# A minibinder against CobW/P47K

An exposed phenylalanine sits on a strand of this CobW/P47K protein from Bacillales, with charged side chains nearby. A three-helix minibinder of 65 residues is modelled across it. All structures and binding outcomes here come from computation, not measurement.

Target (possibly one domain of the protein): MRRYTNEEYGISSFVYRRNRPFHPERLATWLADWPAEVIRAKGFMWLATRNEMAVSVSQAGPSIQLGAAGYWIAAMPEEERQLYLEEDPEWAATWDPKWGDRMTEIVLIGIGINKNEIEKTLDRCLLTAEEEEADWSLFADPLPVWEEAEGIQEQSV

Starting binder: MEFFRSFREFRLLIWFSMFRELVGLFSEYEELTEADQEELLEEFFKEFGLSEEEQEEFRKFFKEN

The predicted pose of the binder on its target:
């Protein structure tokens, strides 16, 4: 039974968790140069240019998919937000005073991964203190948008 | 909007899915005993810092699947 730990097979996992938003252009570059040692990843992300909605990420091998994970509670109207906070005190206890529930949480599984190196490169995609004070709507966001494109490109087809 | 319930369930599904992937990557070699799976699960909980409530919800979900 001593061969079942993920370390013995070179398989390991960790969670990347931050409560700062990503710069979408830098994140797009990181996603395009995905570390080969990470073979599965799944989670949700806070993008500075998409501040109302958590963005899901799902990776398996060469396939990376982004999608809508749902609205942040912090992005809801105040009355609706208060209802959620009152109904779940444990959820309310995790609330950030400035950002509410906005965060990034990605689970990664890989073979021979270096957690510290992956975290360092992902951290470089987070906004700097100076960028946090800038107009986030002006950051370039080359990341895909999902499925609002029904019937938009008749000219090509 | 009832997002918090949906999002919390989404988070648990992420963890469950990833744990199943981890176990699957080992299964090609041999059967995992219940003790081996439990050890792997405890290490998983430690790495992700799950609360006791979250661990219990995960275990309930795992047993039902």
């Amino acid at each position: 039974m001593r061969r079942y730990t993920n370390e013995e097979y070179g398989i390991s996992s960790f969670v990347y968790r931050r409560n700062r938003p990503f710069h979408p252009e830098r994140l797009a570059t990181w996603l395009a140069d995905w570390p080969a040692e990470v073979i599965r990843a799944k989670g949700f992300m806070w993008l500075a240019t998409r501040n109302e909605m958590a963005v899901s990420v799902s990776q398996a091998g060469p396939s990376i998919q982004l999608g809508a994970a749902g609205y942040w509670i912090a992005a809801m109207p105040e009355e609706e937000r208060q209802l959620y906070l009152e109904e779940d005190p444990e959820w309310a206890a995790t609330w950030d005073p400035k950002w509410g529930d906005r965060m990034t949480e990605i689970v990664l599984i890989g073979i021979g991964i270096n957690k510290n190196e992956i975290e360092k490169t992902l951290d470089r995609c987070l906004l700097t203190a100076e960028e946090e004070e800038a107009d986030w709507s002006l950051f370039a966001d080359p990341l895909p948008v999902w499925e609002e494109a029904e019937g938009i490109q008749e000219q090509s087809v | 909007m009832e997002f918090f319930r949906s999002f919390r369930e989404f988070r648990l599904l992420i963890w469950f899915s990833m744990f199943r992937e981890l176990v699957g990557l080992f299964s090609e070699y041999e059967e995992l005993t219940e003790a081996d799976q439990e050890e792997l699960l405890e290490e998983f909980f430690k790495e992700f810092g799950l609360s006791e409530e979250e661990q219990e919800e995960f275990r309930k979900f795992f047993k039902e699947n």

The phenylalanine is target F44. Binder helix 1 runs past it, then past target K42, R40 and I109, toward Y9. Helix 2 meets the target strand carrying F14 and V15. Each mutant adds substitutions to the working design, the best binder so far, and is compared with it.

## Along helix 1

E21→K reverses the charge of a binder glutamate that forms a salt bridge with target R40. The binder bearing it is predicted to stick about as well as the starting design. K21 still lies against R40 despite their like charges, which suggests that the bridge contributes little.

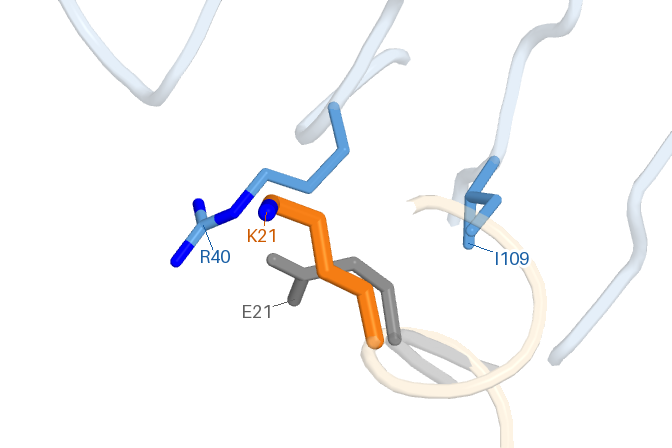
E21→K beside target R40 and I109, with the old side chain gray, the new one orange and target residues blue. In every panel, a dashed line is a polar contact in that particular model; some don't hold up in repeat predictions, and the text doesn't count them.

In E2→Q/F3→L/F7→Y/E30→L, binder F3 starts against target Y71, I73 and M76, and F7 against F44, A54 and W72. E30 grazes target Y9, and E2 has no lasting partner. With these in place, the binder roughly matches the working design in the model. The pose shifts: L3 loses contact, Y7 hydrogen-bonds to target D101, and L30 rests on Y4 and Y9. Gains and losses may cancel.

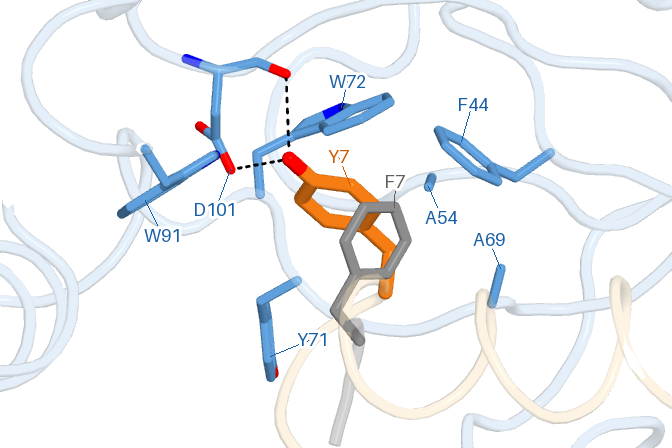
F7→Y among target F44, W72 and D101.

F4→M/I14→L/E21→R alters the binder's light touch on target Y84, its packing on K42 and G43, and its bridge to R40. It would seem that the combination leaves predicted affinity lower. No reliable pose emerges, so contacts cannot say which substitution is responsible.

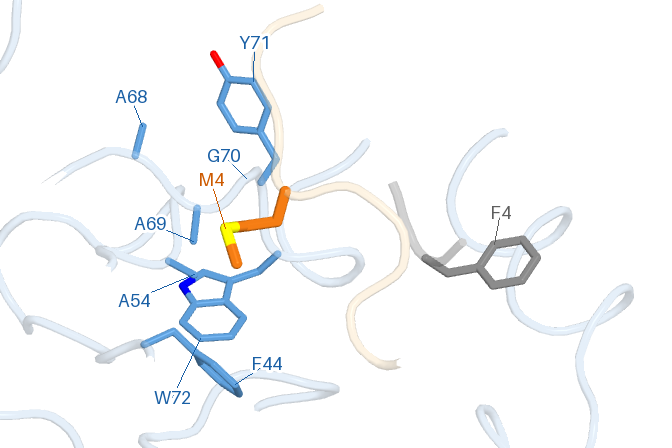
F4→M laid onto the earlier pose, near target F44, Y71 and W72.

R8→Q/I14→L/Y29→R changes binder position 14 along with R8, bridged to target D88, and Y29, which rests on Y9. The computed effect on binding is about neutral. Q8 has no steady partner, L14 keeps the isoleucine's contacts, and R29 lies on target Y9 and I11. Leucine at 14 is therefore unlikely to explain the previous result alone.

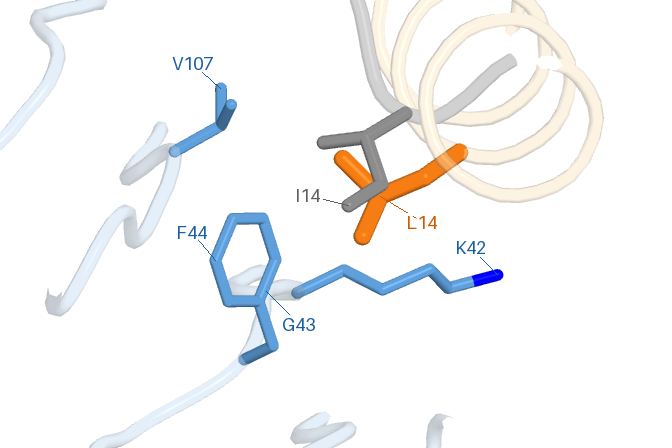
I14→L beside target K42, G43 and F44.

## Around target F44 and the acidic rim

F7→M replaces the binder ring wedged against target F44, A54 and W72. The sequence containing it is predicted to bind more tightly and becomes the working design. M7 keeps only F44, while binder S17 gains contact with target K42. A flexible side chain may let the helix settle better than an aromatic ring does.

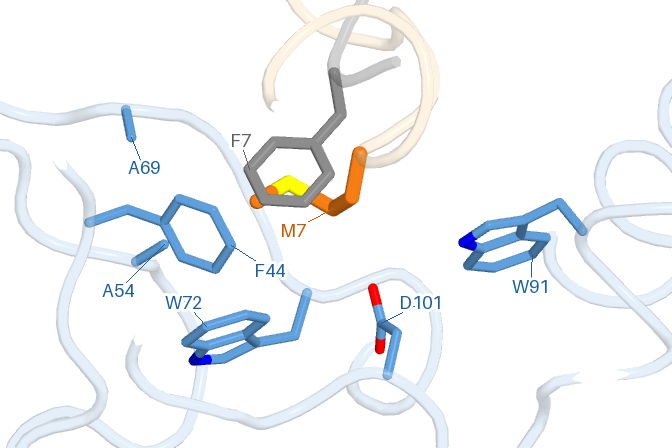
F7→M near target F44, A54 and W72.

E54→Q neutralizes a helix 3 residue with no regular target contact. This binder is expected to stick about as well as the working design. Q54 only brushes target E90, probably too peripheral a contact to matter.

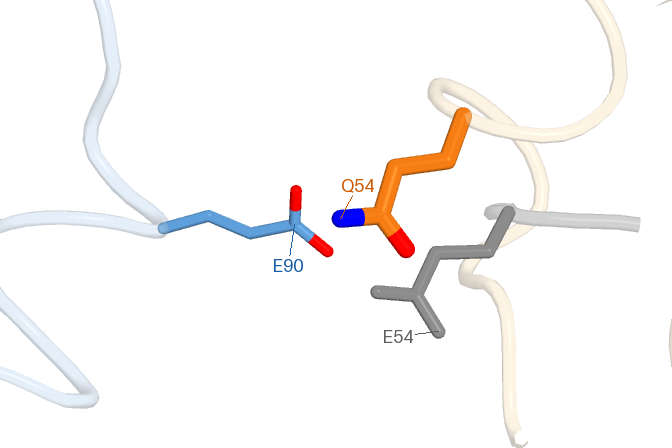
E54→Q near target E90.

F10→Q/E21→D/E43→Q/E53→L involves binder F10, packed on target F44, S56 and A69, and three glutamates that meet R40, R2 and E90, respectively. The mutant matches the working design in predicted binding. In a shifted pose, Q10 keeps only A69, D21 pairs with target K42, Q43 skims R3, and L53 touches D88. Removing the like-charge pairing with E90 may help offset the lost packing.

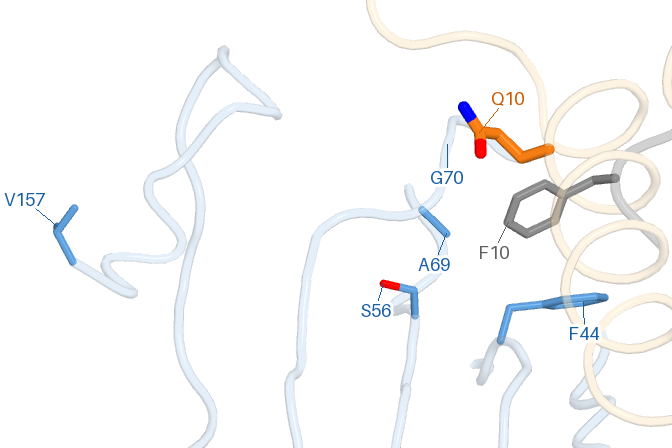
F10→Q beside target F44, S56 and A69.

F10→N changes that same binder ring alone. Affinity comes out lower in the prediction. N10 hydrogen-bonds to the backbone of target A69 but gives up the packing on F44 and S56. The ring seems useful, although the glutamine mutant suggests that its loss can be absorbed amid other changes.

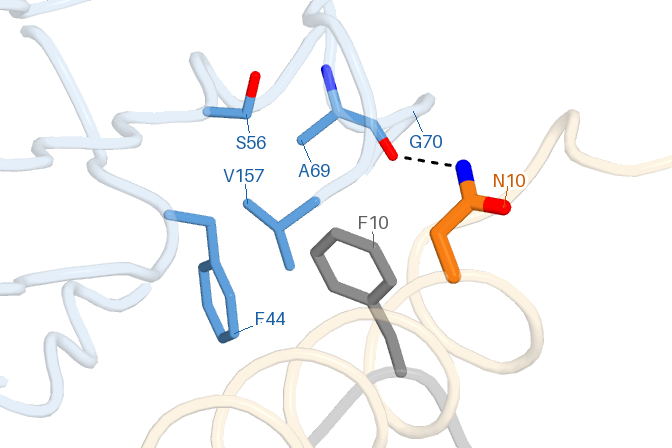
F10→N beside target F44, A69 and G70.

R8→G removes a binder side chain that bridges to target D88 and leans on W91. The modelled effect is neutral. G8 makes no lasting contact, so this bridge looks dispensable, as it did with glutamine.

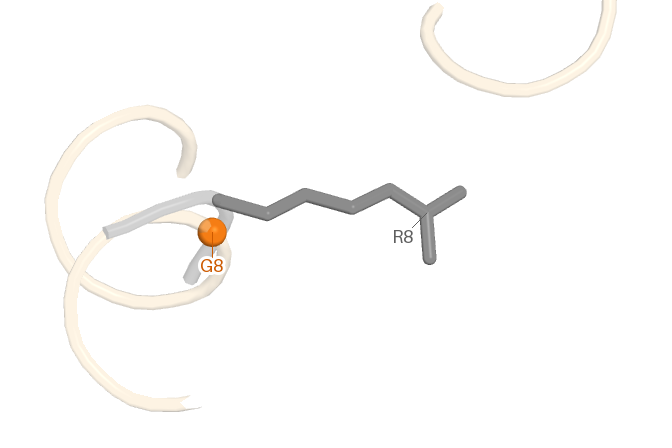
R8→G, with the old binder laid onto the new pose and no target residue close enough to draw.

## The central strands

L13→M/W15→Y/E39→F/L40→D includes binder W15, hydrogen-bonded to target E105, and E39, hydrogen-bonded to Y4. L40 scarcely reaches Y4, and L13 has no steady partner. The sequence is predicted to bind more loosely. Y15 bonds to target R17 and E105 and packs on V107, while F39 loses the bond to Y4. That loss, or a charge at position 40, could outweigh the new contacts.

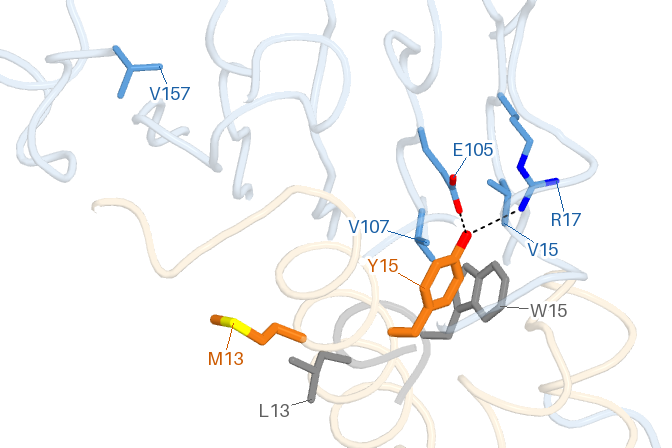
W15→Y and L13→M, with target R17, E105 and V107.

F48→Y adds a hydroxyl to a binder ring that lies on target F14, V15 and V107, while its backbone bonds to R17. The mutant sticks about as well as the working design in the model. Y48 keeps those contacts and hydrogen-bonds to target S13, perhaps only repaying the cost of taking the hydroxyl out of water.

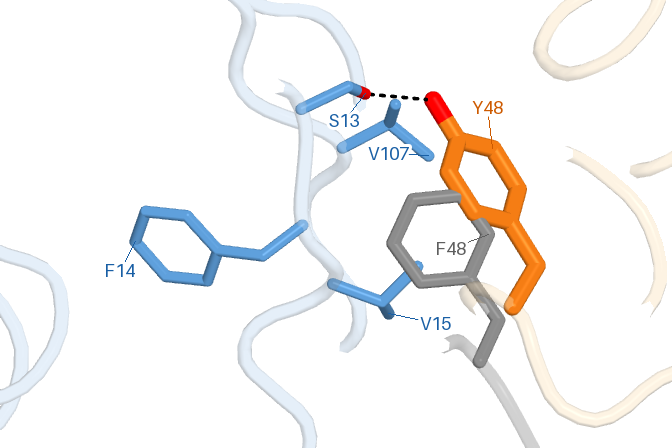
F48→Y against target S13, F14, V15 and V107.

F4→A/W15→K/F26→A/Y29→E removes aromatics across binder helix 1. F4 meets target Y84, W15 bonds to E105, and F26 and Y29 cover Y9 and I11, with F26 also on T5. The mutant is predicted to underperform the working design. K15 pairs with E105 but sits near the like-charged target R17, and neither A26 nor E29 reaches I11. Reduced hydrophobic cover is one plausible cause.

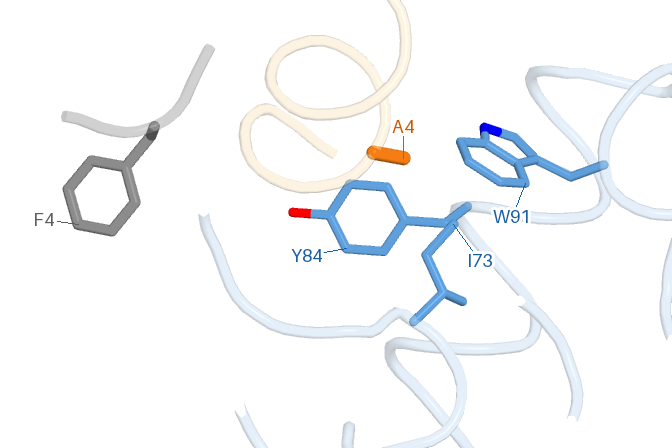
F4→A near target I73, Y84 and W91, with the old binder laid onto the new pose.

L13→M/S17→D/F48→M combines the non-contacting binder position 13 with S17, hydrogen-bonded to target K42, and the ring on F14, V15 and V107. Predicted affinity is much higher, and this becomes the working design. D17 forms a salt bridge with K42, M48 retains the ring's contacts, and M13 stays clear. Charge pairing and more adaptable packing could both contribute, but neither is tested alone.

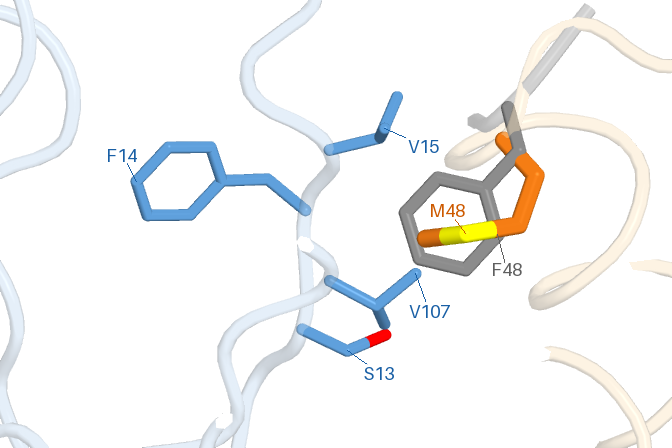
F48→M against target S13, F14, V15 and V107.

## From target K42 to the Y9 loop

M1→N/R8→G/F26→H/Y29→M alters the binder's faint contact with target Y71, its bridge to D88, and the rings over T5, Y9 and I11. The computed effect on binding is roughly neutral. N1 and G8 lack partners, H26 bonds to target N6 and still touches I11, and M29 holds Y9. This patch apparently accepts other side chains that keep it covered.

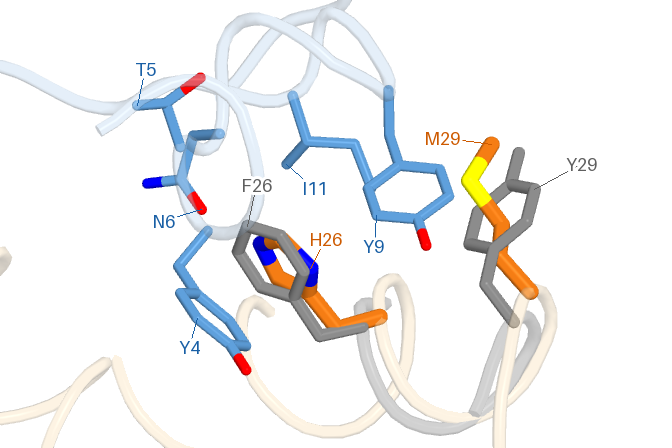
F26→H and Y29→M near target N6, Y9 and I11.

F4→M/M18→S/L22→I/E30→G includes binder M18, nestled among target R40, A41, K42, V107 and I109. L22 touches I109, E30 bonds to Y9, and F4 now lacks a steady partner. The sequence binds far more loosely in the prediction. S18 reaches only V107, G30 loses Y9, and binder D17 loses its bridge to K42, though I22 keeps I109 and M4 finds Y71. Emptying the space around position 18 is the likeliest cause, though it is not isolated.

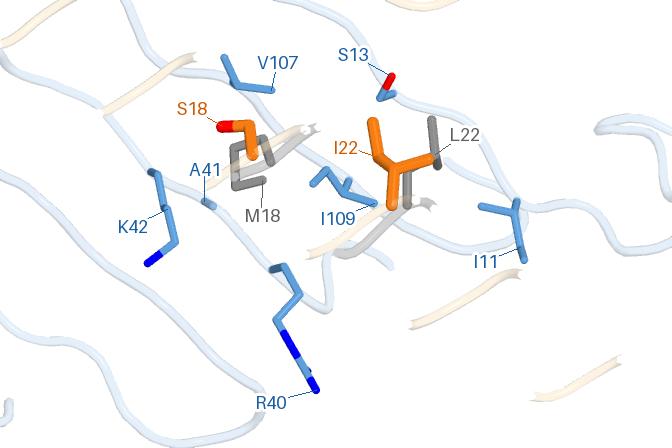
M18→S and L22→I among target R40, K42, V107 and I109.

I14→W/E30→I/M48→E changes binder residues lying on target K42 through F44, on Y9, and on F14, V15 and V107, respectively. This binder is predicted to stick far worse than the working design, and the model cannot place it with confidence. Tryptophan may crowd the strand at G43, and glutamate would put a charge on a hydrophobic patch.

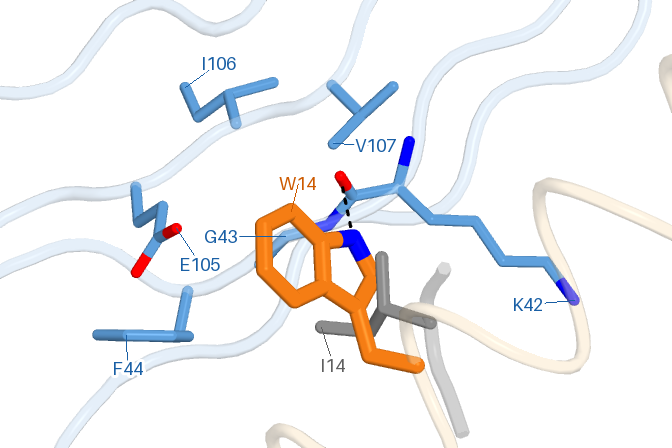
I14→W with target K42, G43, F44 and V107.

E28→G changes a binder residue late in helix 1 that has no steady target contact. With it in place, the binder underperforms the working design in the model. G28 has no partner either, but binder F26 loses target T5 and Y29 loses Y9. Glycine may loosen the helix that presents them.

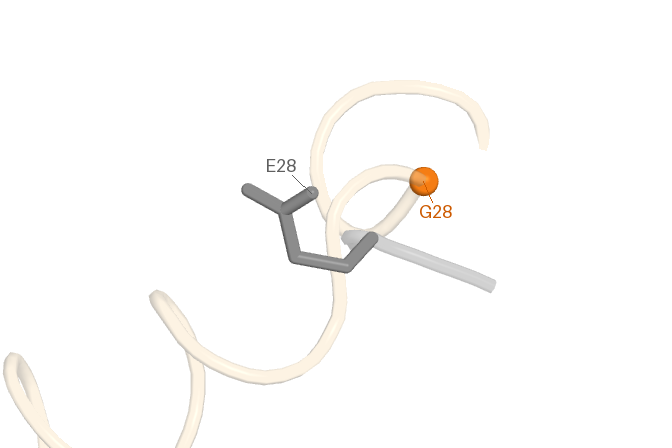
E28→G, with the old binder laid onto the new pose and no target residue within drawing range.

W15→F/E21→D/F26→V/F61→M alters the binder's hydrogen bond to target E105, its bridge to R40 and its packing on T5, Y9 and I11. F61 is out of contact. Predicted affinity is higher, and the mutant is carried forward. F15 trades E105 for packing on target V107, D21 keeps R40, V26 keeps I11, and M61 remains clear. Smaller side chains may seat the helix more closely, but the credit cannot be divided.

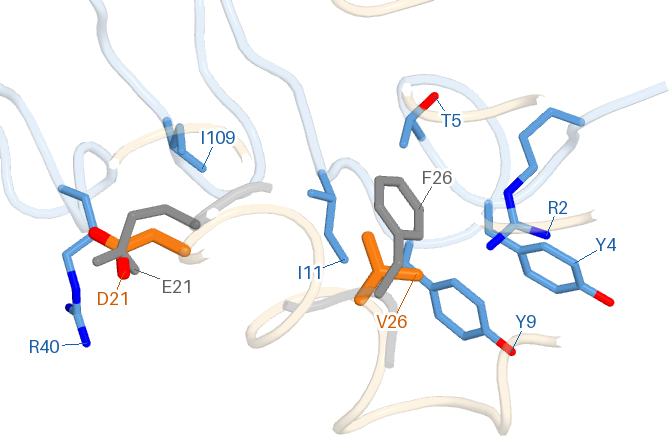
F26→V and E21→D near target Y9, I11 and R40.

## The whole interface

That last mutant is the best design overall, with a confidently modelled interface and predicted binding far better than at the start. It carries F7→M/L13→M/W15→F/S17→D/E21→D/F26→V/F48→M/F61→M.

Final binder: MEFFRSMREFRLMIFFDMFRDLVGLVSEYEELTEADQEELLEEFFKEMGLSEEEQEEFRKMFKEN

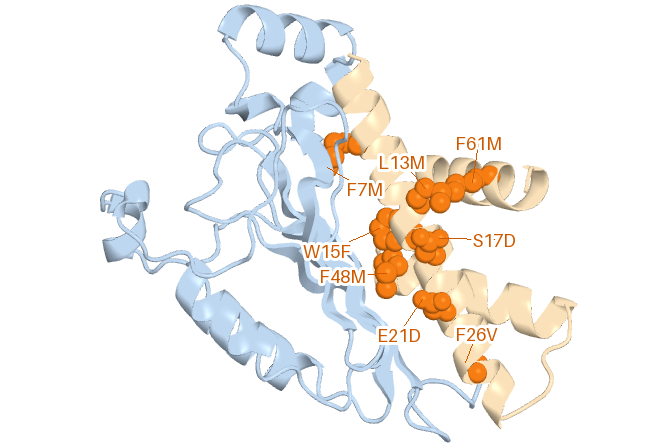
The final complex, with the target pale blue, the binder pale orange and side chains that differ from the start as orange spheres.

The predictions favor a continuous hydrophobic face on binder helix 1. Methionine at 7 and phenylalanine at 10 cover target F44, isoleucine or leucine at 14 lies over G43, and methionine at 18 reaches between K42, V107 and I109. Binder F15, L22, L25, V26 and Y29 extend the face toward target I11 and Y9. On helix 2, position 48 suits methionine or an aromatic against target F14, V15 and V107.

Acidic residues at binder 17 and 21 complement target K42 and R40, though the charge at 21 appears optional, as does the bridge from binder R8. Binder R11 pairs with target E105 in both the starting and final designs but is never varied.

The predictions argue against asparagine at binder position 10 and glycine at 28. With less certainty, because the substitutions come in groups, they also disfavor a small polar residue at 18, a bulky one at 14, a charge at 48, and stripping several aromatics from helix 1 in favor of alanine or charged side chains.